# Side-chain replacements in a nanobody against a molybdopterin synthase subunit

The target was the molybdopterin synthase sulfur carrier subunit from Planctomycetota.

Target sequence: MQDNAMQIDPTPLARGNATLRISLFAGMADLAGCRAVEIEWAGGSVALLRSSLAAALPAIEPLLGRSAVAVGGVYATNEATVPCDAEVAIIPPVSGG

Starting nanobody, numbered sequentially along the chain: EVQLQESGGGLVQAGGSLRLSCAASGRTDRILFVGWFRQAPGKEREFVAEIHWKDGGTYYADSVKGRFTISRDNAKNTVYLQMNSLKPEDTAVYYCAAAVALRRVRHYWGQGTQVTVSS

The two are predicted to dock like this:
């Protein structure tokens, strides 16, 4: 989107395929083979974000359910909304093993 | 590809109810979720509600919790948004969107349906 906000551009449709960049830490990065991943994201719950990540990166699925999701630097519940322009991180559990 | 067609918008008095429909066609076997979004004049698009395709889980924006209900008719690949206790601030164009897992996850959007709530 361009864009200046002059308008009445129904930009949600043009911008419905926005890209969300998600940071992966520790064991998540190891499983994924990368420290960040980008997915198309139009908004939705943290629960949907987990499902979308699992579909995009099946290798991380076993750890996703036990990992925390931070949105804008704050831990979020599965019910929380993740905007399309959010800052998102996936933080696996701290474990002794 | 997935195609989405919304219907059910219109004019309604505050306190009234309206039911939106979103019919999905095409590769519906790959849908992860269907959701509703809205955009009021001069405002950014906001998430309203979503329903997950596999487990039927539903999620709502705080502004609509307790008033709106999203549901699904699996036989017809149709998602509904029941909107009760409508307020003037619910006035917006409502869009249906689907996240679809093909080679990567992509979002497909309907054309939108206008909901106008008069006081």
């Amino acid at each position: 989107m361009q864009d200046n906000a002059m308008q009445i551009d129904p930009t949600p449709l043009a911008r419905g395929n926005a890209t969300l960049r998600i940071s992966l830490f520790a064991g998540m990065a190891d499983l994924a083979g990368c420290r960040a991943v980008e997915i198309e994201w139009a908004g939705g719950s943290v629960a949907l974000l987990r499902s979308s990540l699992a579909a995009a990166l099946p290798a991380i699925e076993p750890l996703l359910g036990r990992s925390a999701v931070a949105v804008g630097g704050v831990y979020a519940t599965n019910e929380a909304t993740v905007p399309c322009d959010a800052e998102v991180a996936i933080i696996p559990p701290v474990s002794g093993g | 590809e997935v195609q989405l067609q919304e219907s059910g918008g219109g004019l309604v008095q505050a306190g009234g109810s309206l039911r939106l429909s979103c019919a999905a066609s095409g590769r519906t076997d790959r849908i992860l979720f269907v959701g509703w979004f809205r955009q009021a004049p001069g405002k950014e698009r906001e998430f309203v509600a979503e329903i997950h395709w596999k487990d039927g889980g539903t999620y709502y924006a705080d502004s609509v919790k307790g008033r709106f209900t999203i549901s699904r008719d699996n036989a017809k690949n149709t998602v509904y948004l029941q909107m009760n206790s409508l307020k003037p601030e619910d006035t917006a164009v409502y869009y249906c969107a689907a996240a679809v897992a093909l080679r990567r996850v992509r979002h497909y959007w309907g054309q939108g349906t206008q909901v106008t709530v008069s006081s």

All structures were computed, and every verdict on binding was drawn from those models rather than from measurement.

## Trial 1: Y59W/R106Q

Y59W/R106Q came out behind the starting design in the prediction. The binder's Y59, in CDR2, had rested against target S45, A47 and E79, and its R106, in CDR3, against target E40. A bulkier ring or the lost positive charge may have hurt, but the variant could not be placed reliably.

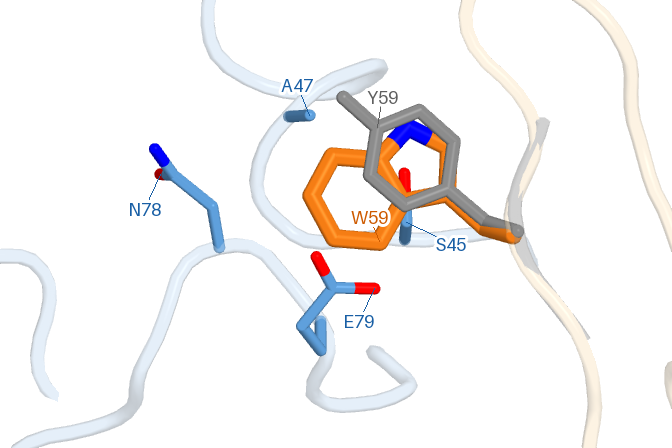
Y59W laid onto the earlier pose near target S45, A47, N78 and E79, with the old side chain gray, the new one orange and target residues blue. These views use one predicted model apiece and draw its polar contacts as dashes; the text follows the consensus of the predictions, so the two can differ.

## Trial 2: F33I/E50P/R106I

F33I/E50P/R106I was predicted to weaken binding. The binder's F33, in CDR1, had touched target L48, while its E50, in CDR2, had hydrogen-bonded to the backbone and side chain of target S45. Proline cannot supply those side-chain bonds, a plausible cost, although no dependable pose emerged.

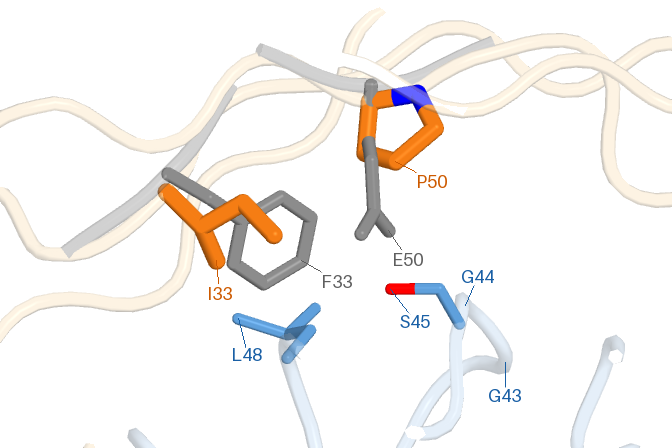
F33I/E50P laid onto the earlier pose near target G44, S45 and L48.

## Trial 3: A101L/L102S/H107W

With A101L/L102S/H107W, the prediction again fell behind the start. Of these CDR3 residues, A101 had grazed target A55, L102 had lacked a lasting contact, and H107 had lain against target E40 and W41. The variant's placement was too uncertain to implicate any one replacement.

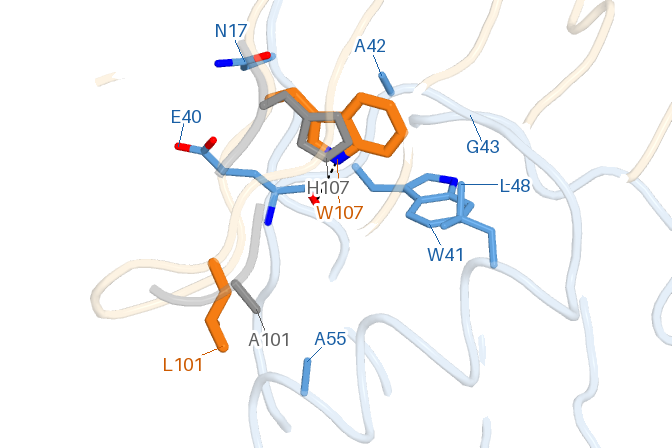
H107W and A101L with target E40, W41, A42, L48 and A55.

## Trial 4: L32I/H52D/H107W

L32I/H52D/H107W came out far ahead in the prediction and became the running best. In a shifted pose, binder residue 32 moved from target A55 to L48 and S51, and binder residue 52 let go of target A47. The new W107 hydrogen-bonded to the target's E40 backbone and extended histidine's contacts to A42 and L48. The larger indole probably covered this nonpolar patch better, but it had also appeared in trial 3 and could not take sole credit.

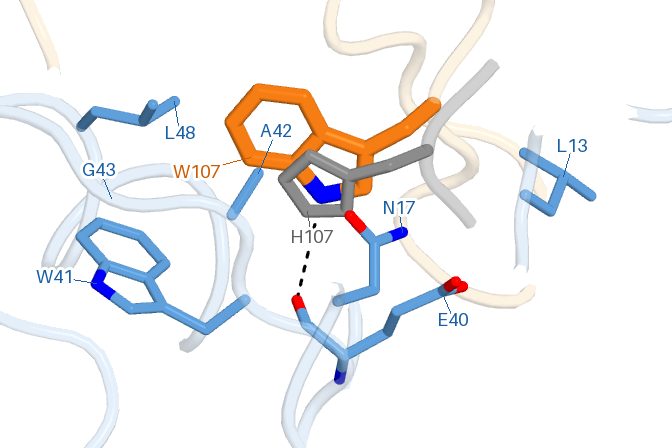
H107W with target E40, W41, A42 and L48.

## Trial 5: V105W/W107K

V105W/W107K was predicted to weaken binding sharply relative to the new running best. The binder's V105 had sat against target S52, where tryptophan may have been too large, and lysine at 107 lacked the indole's broad face. Without a trustworthy pose, both explanations remained conjecture.

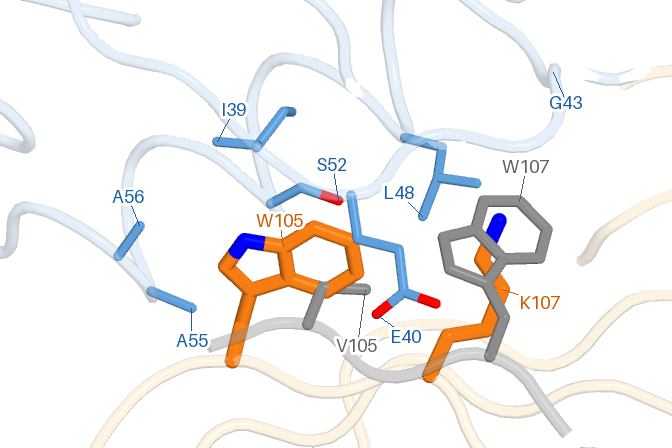
W107K and V105W with target E40, L48, S52 and A55.

## Trial 6: Y59I/V105F

The prediction put Y59I/V105F far behind. In the running best, the binder's Y59 spanned target S45, A47, N78 and E79, a largely polar surface that isoleucine might suit poorly. Phenylalanine also added bulk at binder position 105, and the model settled on no clear arrangement.

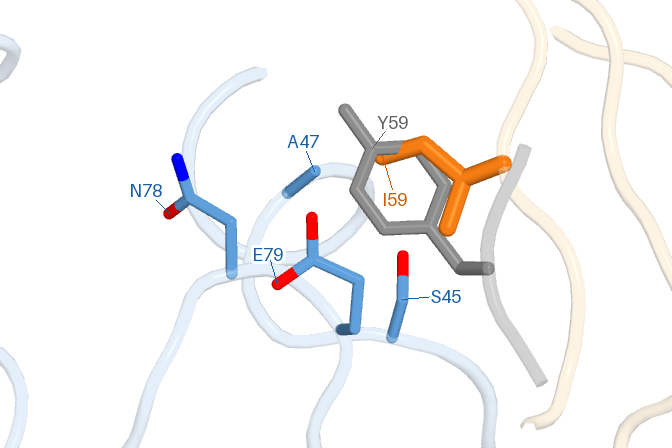
Y59I with target S45, A47, N78 and E79.

## Trial 7: Y59T/A101F

Y59T/A101F was predicted to bind much more weakly. The shorter T59 kept target S45 and E79 but missed A47 and N78. The binder's F101 reached target A55 and A56, yet as the pose moved, its I32 left target L48 and its F33 left target A47. The new contacts apparently did not repay those losses.

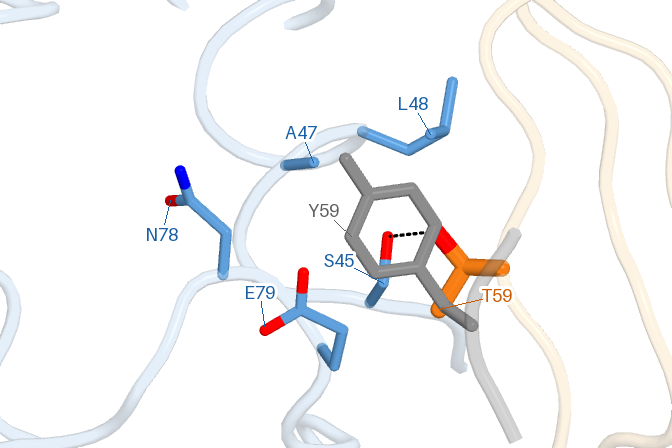
Y59T with target S45, A47, N78 and E79.

## Trial 8: Y59E/A101V

Y59E/A101V also finished far behind in the prediction. Glutamate at binder position 59 would have traded a ring for a negative charge near target E79, and valine would have added branching near target A55. Repulsion was conceivable, but there was no credible pose in which to check it.

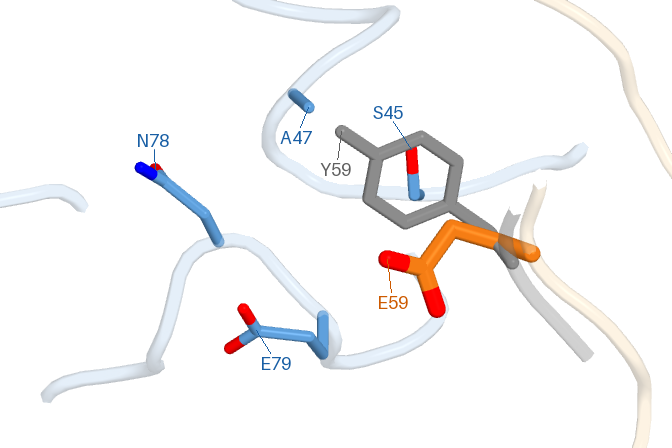
Y59E with target S45, A47, N78 and E79.

## Trial 9: F33L/A99P/R103S

A large loss of binding was predicted for F33L/A99P/R103S. The binder's L33 held target L48 but not A47. In CDR3, P99 only brushed target S52, and position 103 still made no stable contact. Proline may have reshaped the loop, since the pose shifted and binder V105 moved from target S52 to A55 and A56.

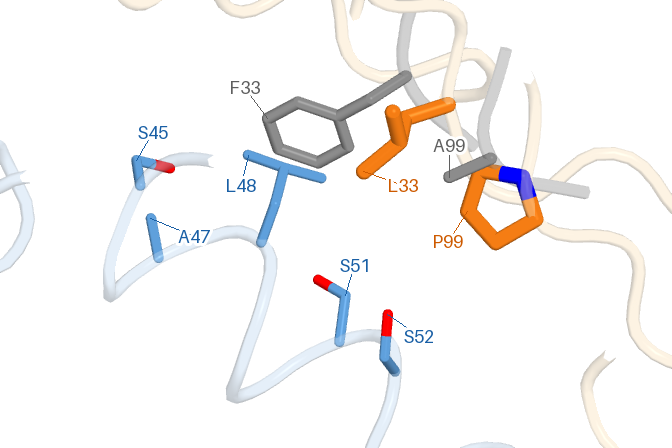
F33L and A99P with target A47, L48 and S52.

## Trial 10: I32S/Y59N/V105T

I32S/Y59N/V105T left the design far behind in the prediction. Small polar side chains replaced binder residues that had covered target L48, S51, S52 and the surface around A47. Less nonpolar area was probably available for burial, though the binding geometry stayed unresolved.

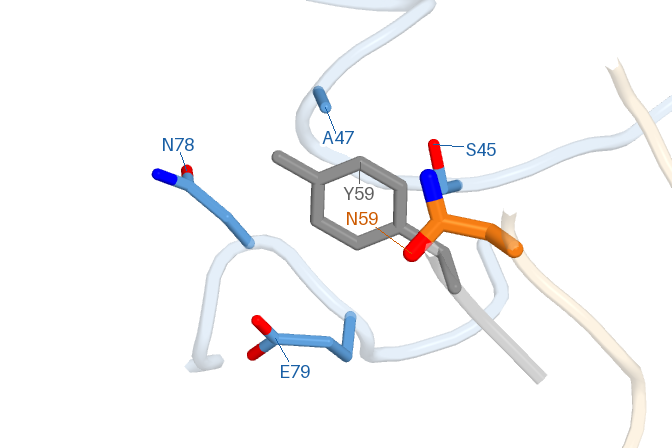
Y59N with target S45, A47, N78 and E79.

## Trial 11: Y59N/V105P/W107I

Predicted binding weakened greatly with Y59N/V105P/W107I. In an altered pose, the binder's N59 hydrogen-bonded to the target's E79 backbone, and its P105 touched target I39, S52 and A56. Its I107 made backbone hydrogen bonds to target N17 and E40 but gave up W41, A42 and L48. The added bonds seemingly could not substitute for two aromatic rings.

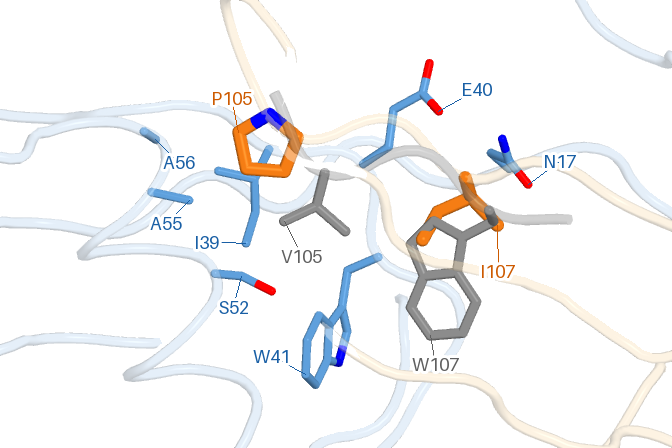
W107I and V105P with target N17, I39, E40, W41 and S52.

## Trial 12: E50G/Y59F/R106P

E50G/Y59F/R106P fell far behind in the prediction. Glycine removed the binder's hydrogen bonds to target S45, while F59, lacking tyrosine's hydroxyl, kept target S45 and A47 but lost N78 and E79. The binder's P106 only skimmed target E40. A new salt bridge from binder R104 to target E38 evidently failed to compensate.

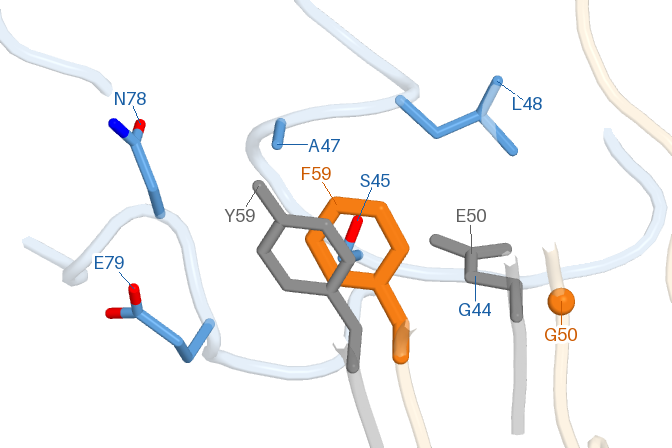
Y59F and E50G with target S45, A47, N78 and E79.

## Trial 13: F33Y/Y59S/A101I

For F33Y/Y59S/A101I, the model predicted much weaker binding. The binder gained a hydroxyl near target A47 and L48, lost its ring at 59 and acquired a branched side chain near target A55. No reliable complex was obtained to distinguish these effects.

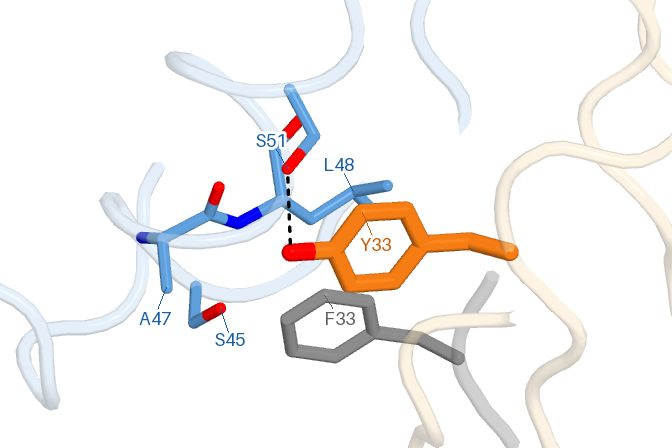
F33Y with target S45, A47, L48 and S51.

## Trial 14: F33Y/A99R/L102F

F33Y/A99R/L102F trailed by a wide margin in the prediction. The binder's A99 had lain at the edge of target L48, where a long, charged arginine might have been hard to accommodate, while its L102 had made no persistent contact. An uncertain pose left the cause open.

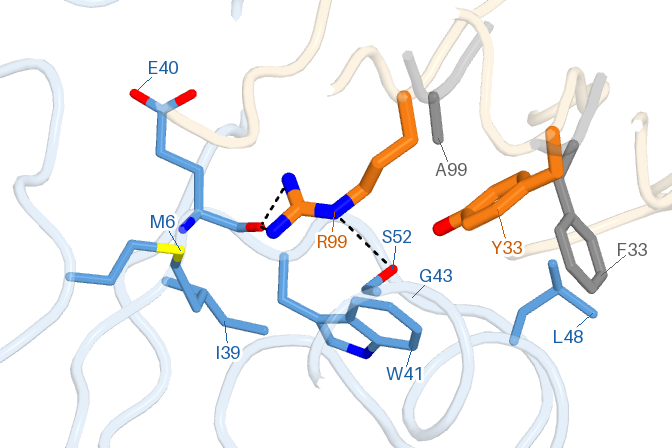
F33Y and A99R with target E40, W41, L48 and S52.

## Trial 15: F33S/E50G/L102D

F33S/E50G/L102D was predicted to weaken binding substantially. The binder's S33 still touched target L48, but neither G50 nor D102 engaged the target, and binder I32 slid from target L48 and S51 to S52 and A55. As in trial 12, losing the hydrogen bonds to target S45 probably contributed.

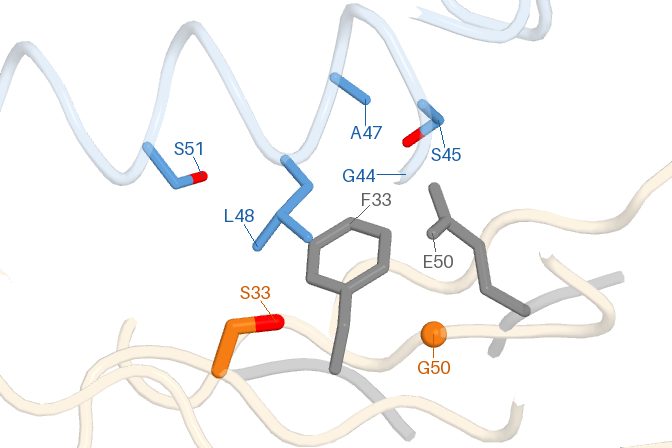
F33S and E50G with target G44, S45, A47 and L48.

## Trial 16: F33Y/A101T

The prediction placed F33Y/A101T far behind. The binder's T101 remained marginal at target A55, while its Y33 touched target L48 and S51 instead of A47 and L48. Neighboring I32 lost both target L48 and S51, suggesting that the tyrosine had displaced it.

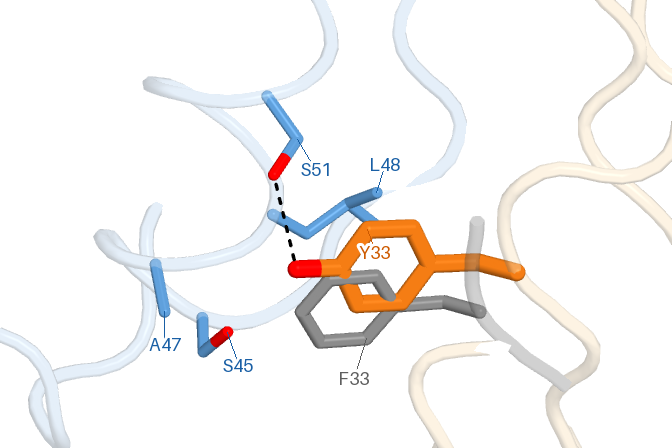
F33Y with target A47, L48 and S51.

## Trial 17: F33L/A99H

F33L/A99H brought a steep drop in predicted binding. The binder's H99 touched target W41 and hydrogen-bonded to S52 and the E40 backbone. However, the pose changed, with binder L33 missing target A47 and binder Y59 leaving target N78 and E79. A gain at one site seems to have disturbed another.

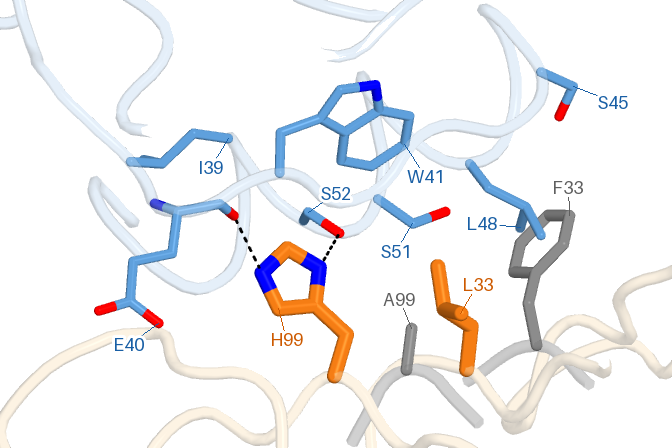
F33L and A99H with target E40, W41, L48 and S52.

## Trial 18: I32V/F33L/A101N

I32V/F33L/A101N came out behind in the prediction, by less than the preceding variant. The smaller V32 retained only target S51, and L33 only target L48. In the shifted pose, the binder's N101 hydrogen-bonded to the target's A55 backbone and its D52 to target S51, perhaps partly offsetting the thinner CDR1 coverage.

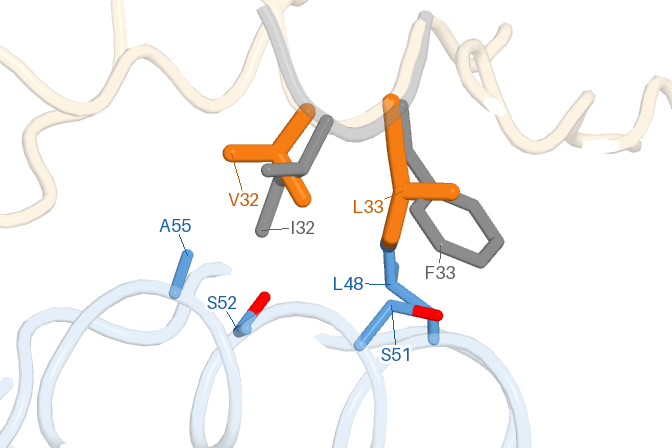
F33L and I32V with target L48, S51, S52 and A55, the old binder laid onto the new pose.

## Trial 19: E50D/A101L

E50D/A101L was predicted to strengthen binding and became the running best. The binder's D50 preserved the hydrogen bonds to target S45 with a shorter side chain, and its L101 made a firm contact with target A55. As the pose adjusted, binder F33 exchanged target A47 for W41, and binder I32 exchanged target L48 for A55. A closer fit may explain the gain, but neither replacement was tested alone, and A101L had accompanied a loss in trial 3.

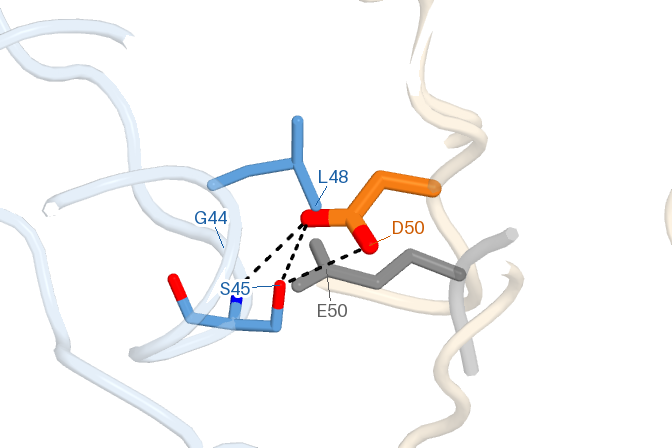
E50D with target G44, S45 and L48.

## What the predictions favor against this target

The best design overall carried L32I/E50D/H52D/A101L/H107W. It came out far ahead of the start in the prediction, with a confidently modelled interface.

Final sequence: EVQLQESGGGLVQAGGSLRLSCAASGRTDRIIFVGWFRQAPGKEREFVADIDWKDGGTYYADSVKGRFTISRDNAKNTVYLQMNSLKPEDTAVYYCAAAVLLRRVRWYWGQGTQVTVSS

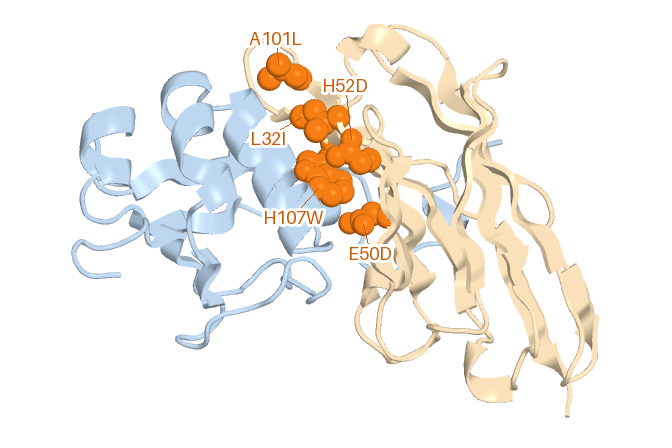
The final complex, with the target pale blue, the binder pale orange and side chains that differ from the start as orange spheres.

The predictions favored nonpolar cover over target W41, A42, L48 and A55, supplied by the binder's I32, F33, L101 and W107, with W107 also hydrogen-bonding to the target's E40 backbone. Binder framework residues F37, R45, F47 and W109 supported the target loop from A42 to G44. Polar anchors completed the site: a carboxylate at binder position 50 bonded to target S45, and the binder's D52 bonded to target S51. Tyrosine at binder position 59 offered both a ring and a hydroxyl to the surface from target S45 to E79.

Every variant that replaced the binder's F33, Y59, A99 or V105 came out behind, as did those that removed the carboxylate at 50 or the tryptophan at 107. Because replacements always came in groups, these were patterns rather than isolated effects. The predictions favored keeping those residues and avoiding new contacts gained at the expense of the aromatic cover or the hydrogen bonds to target S45.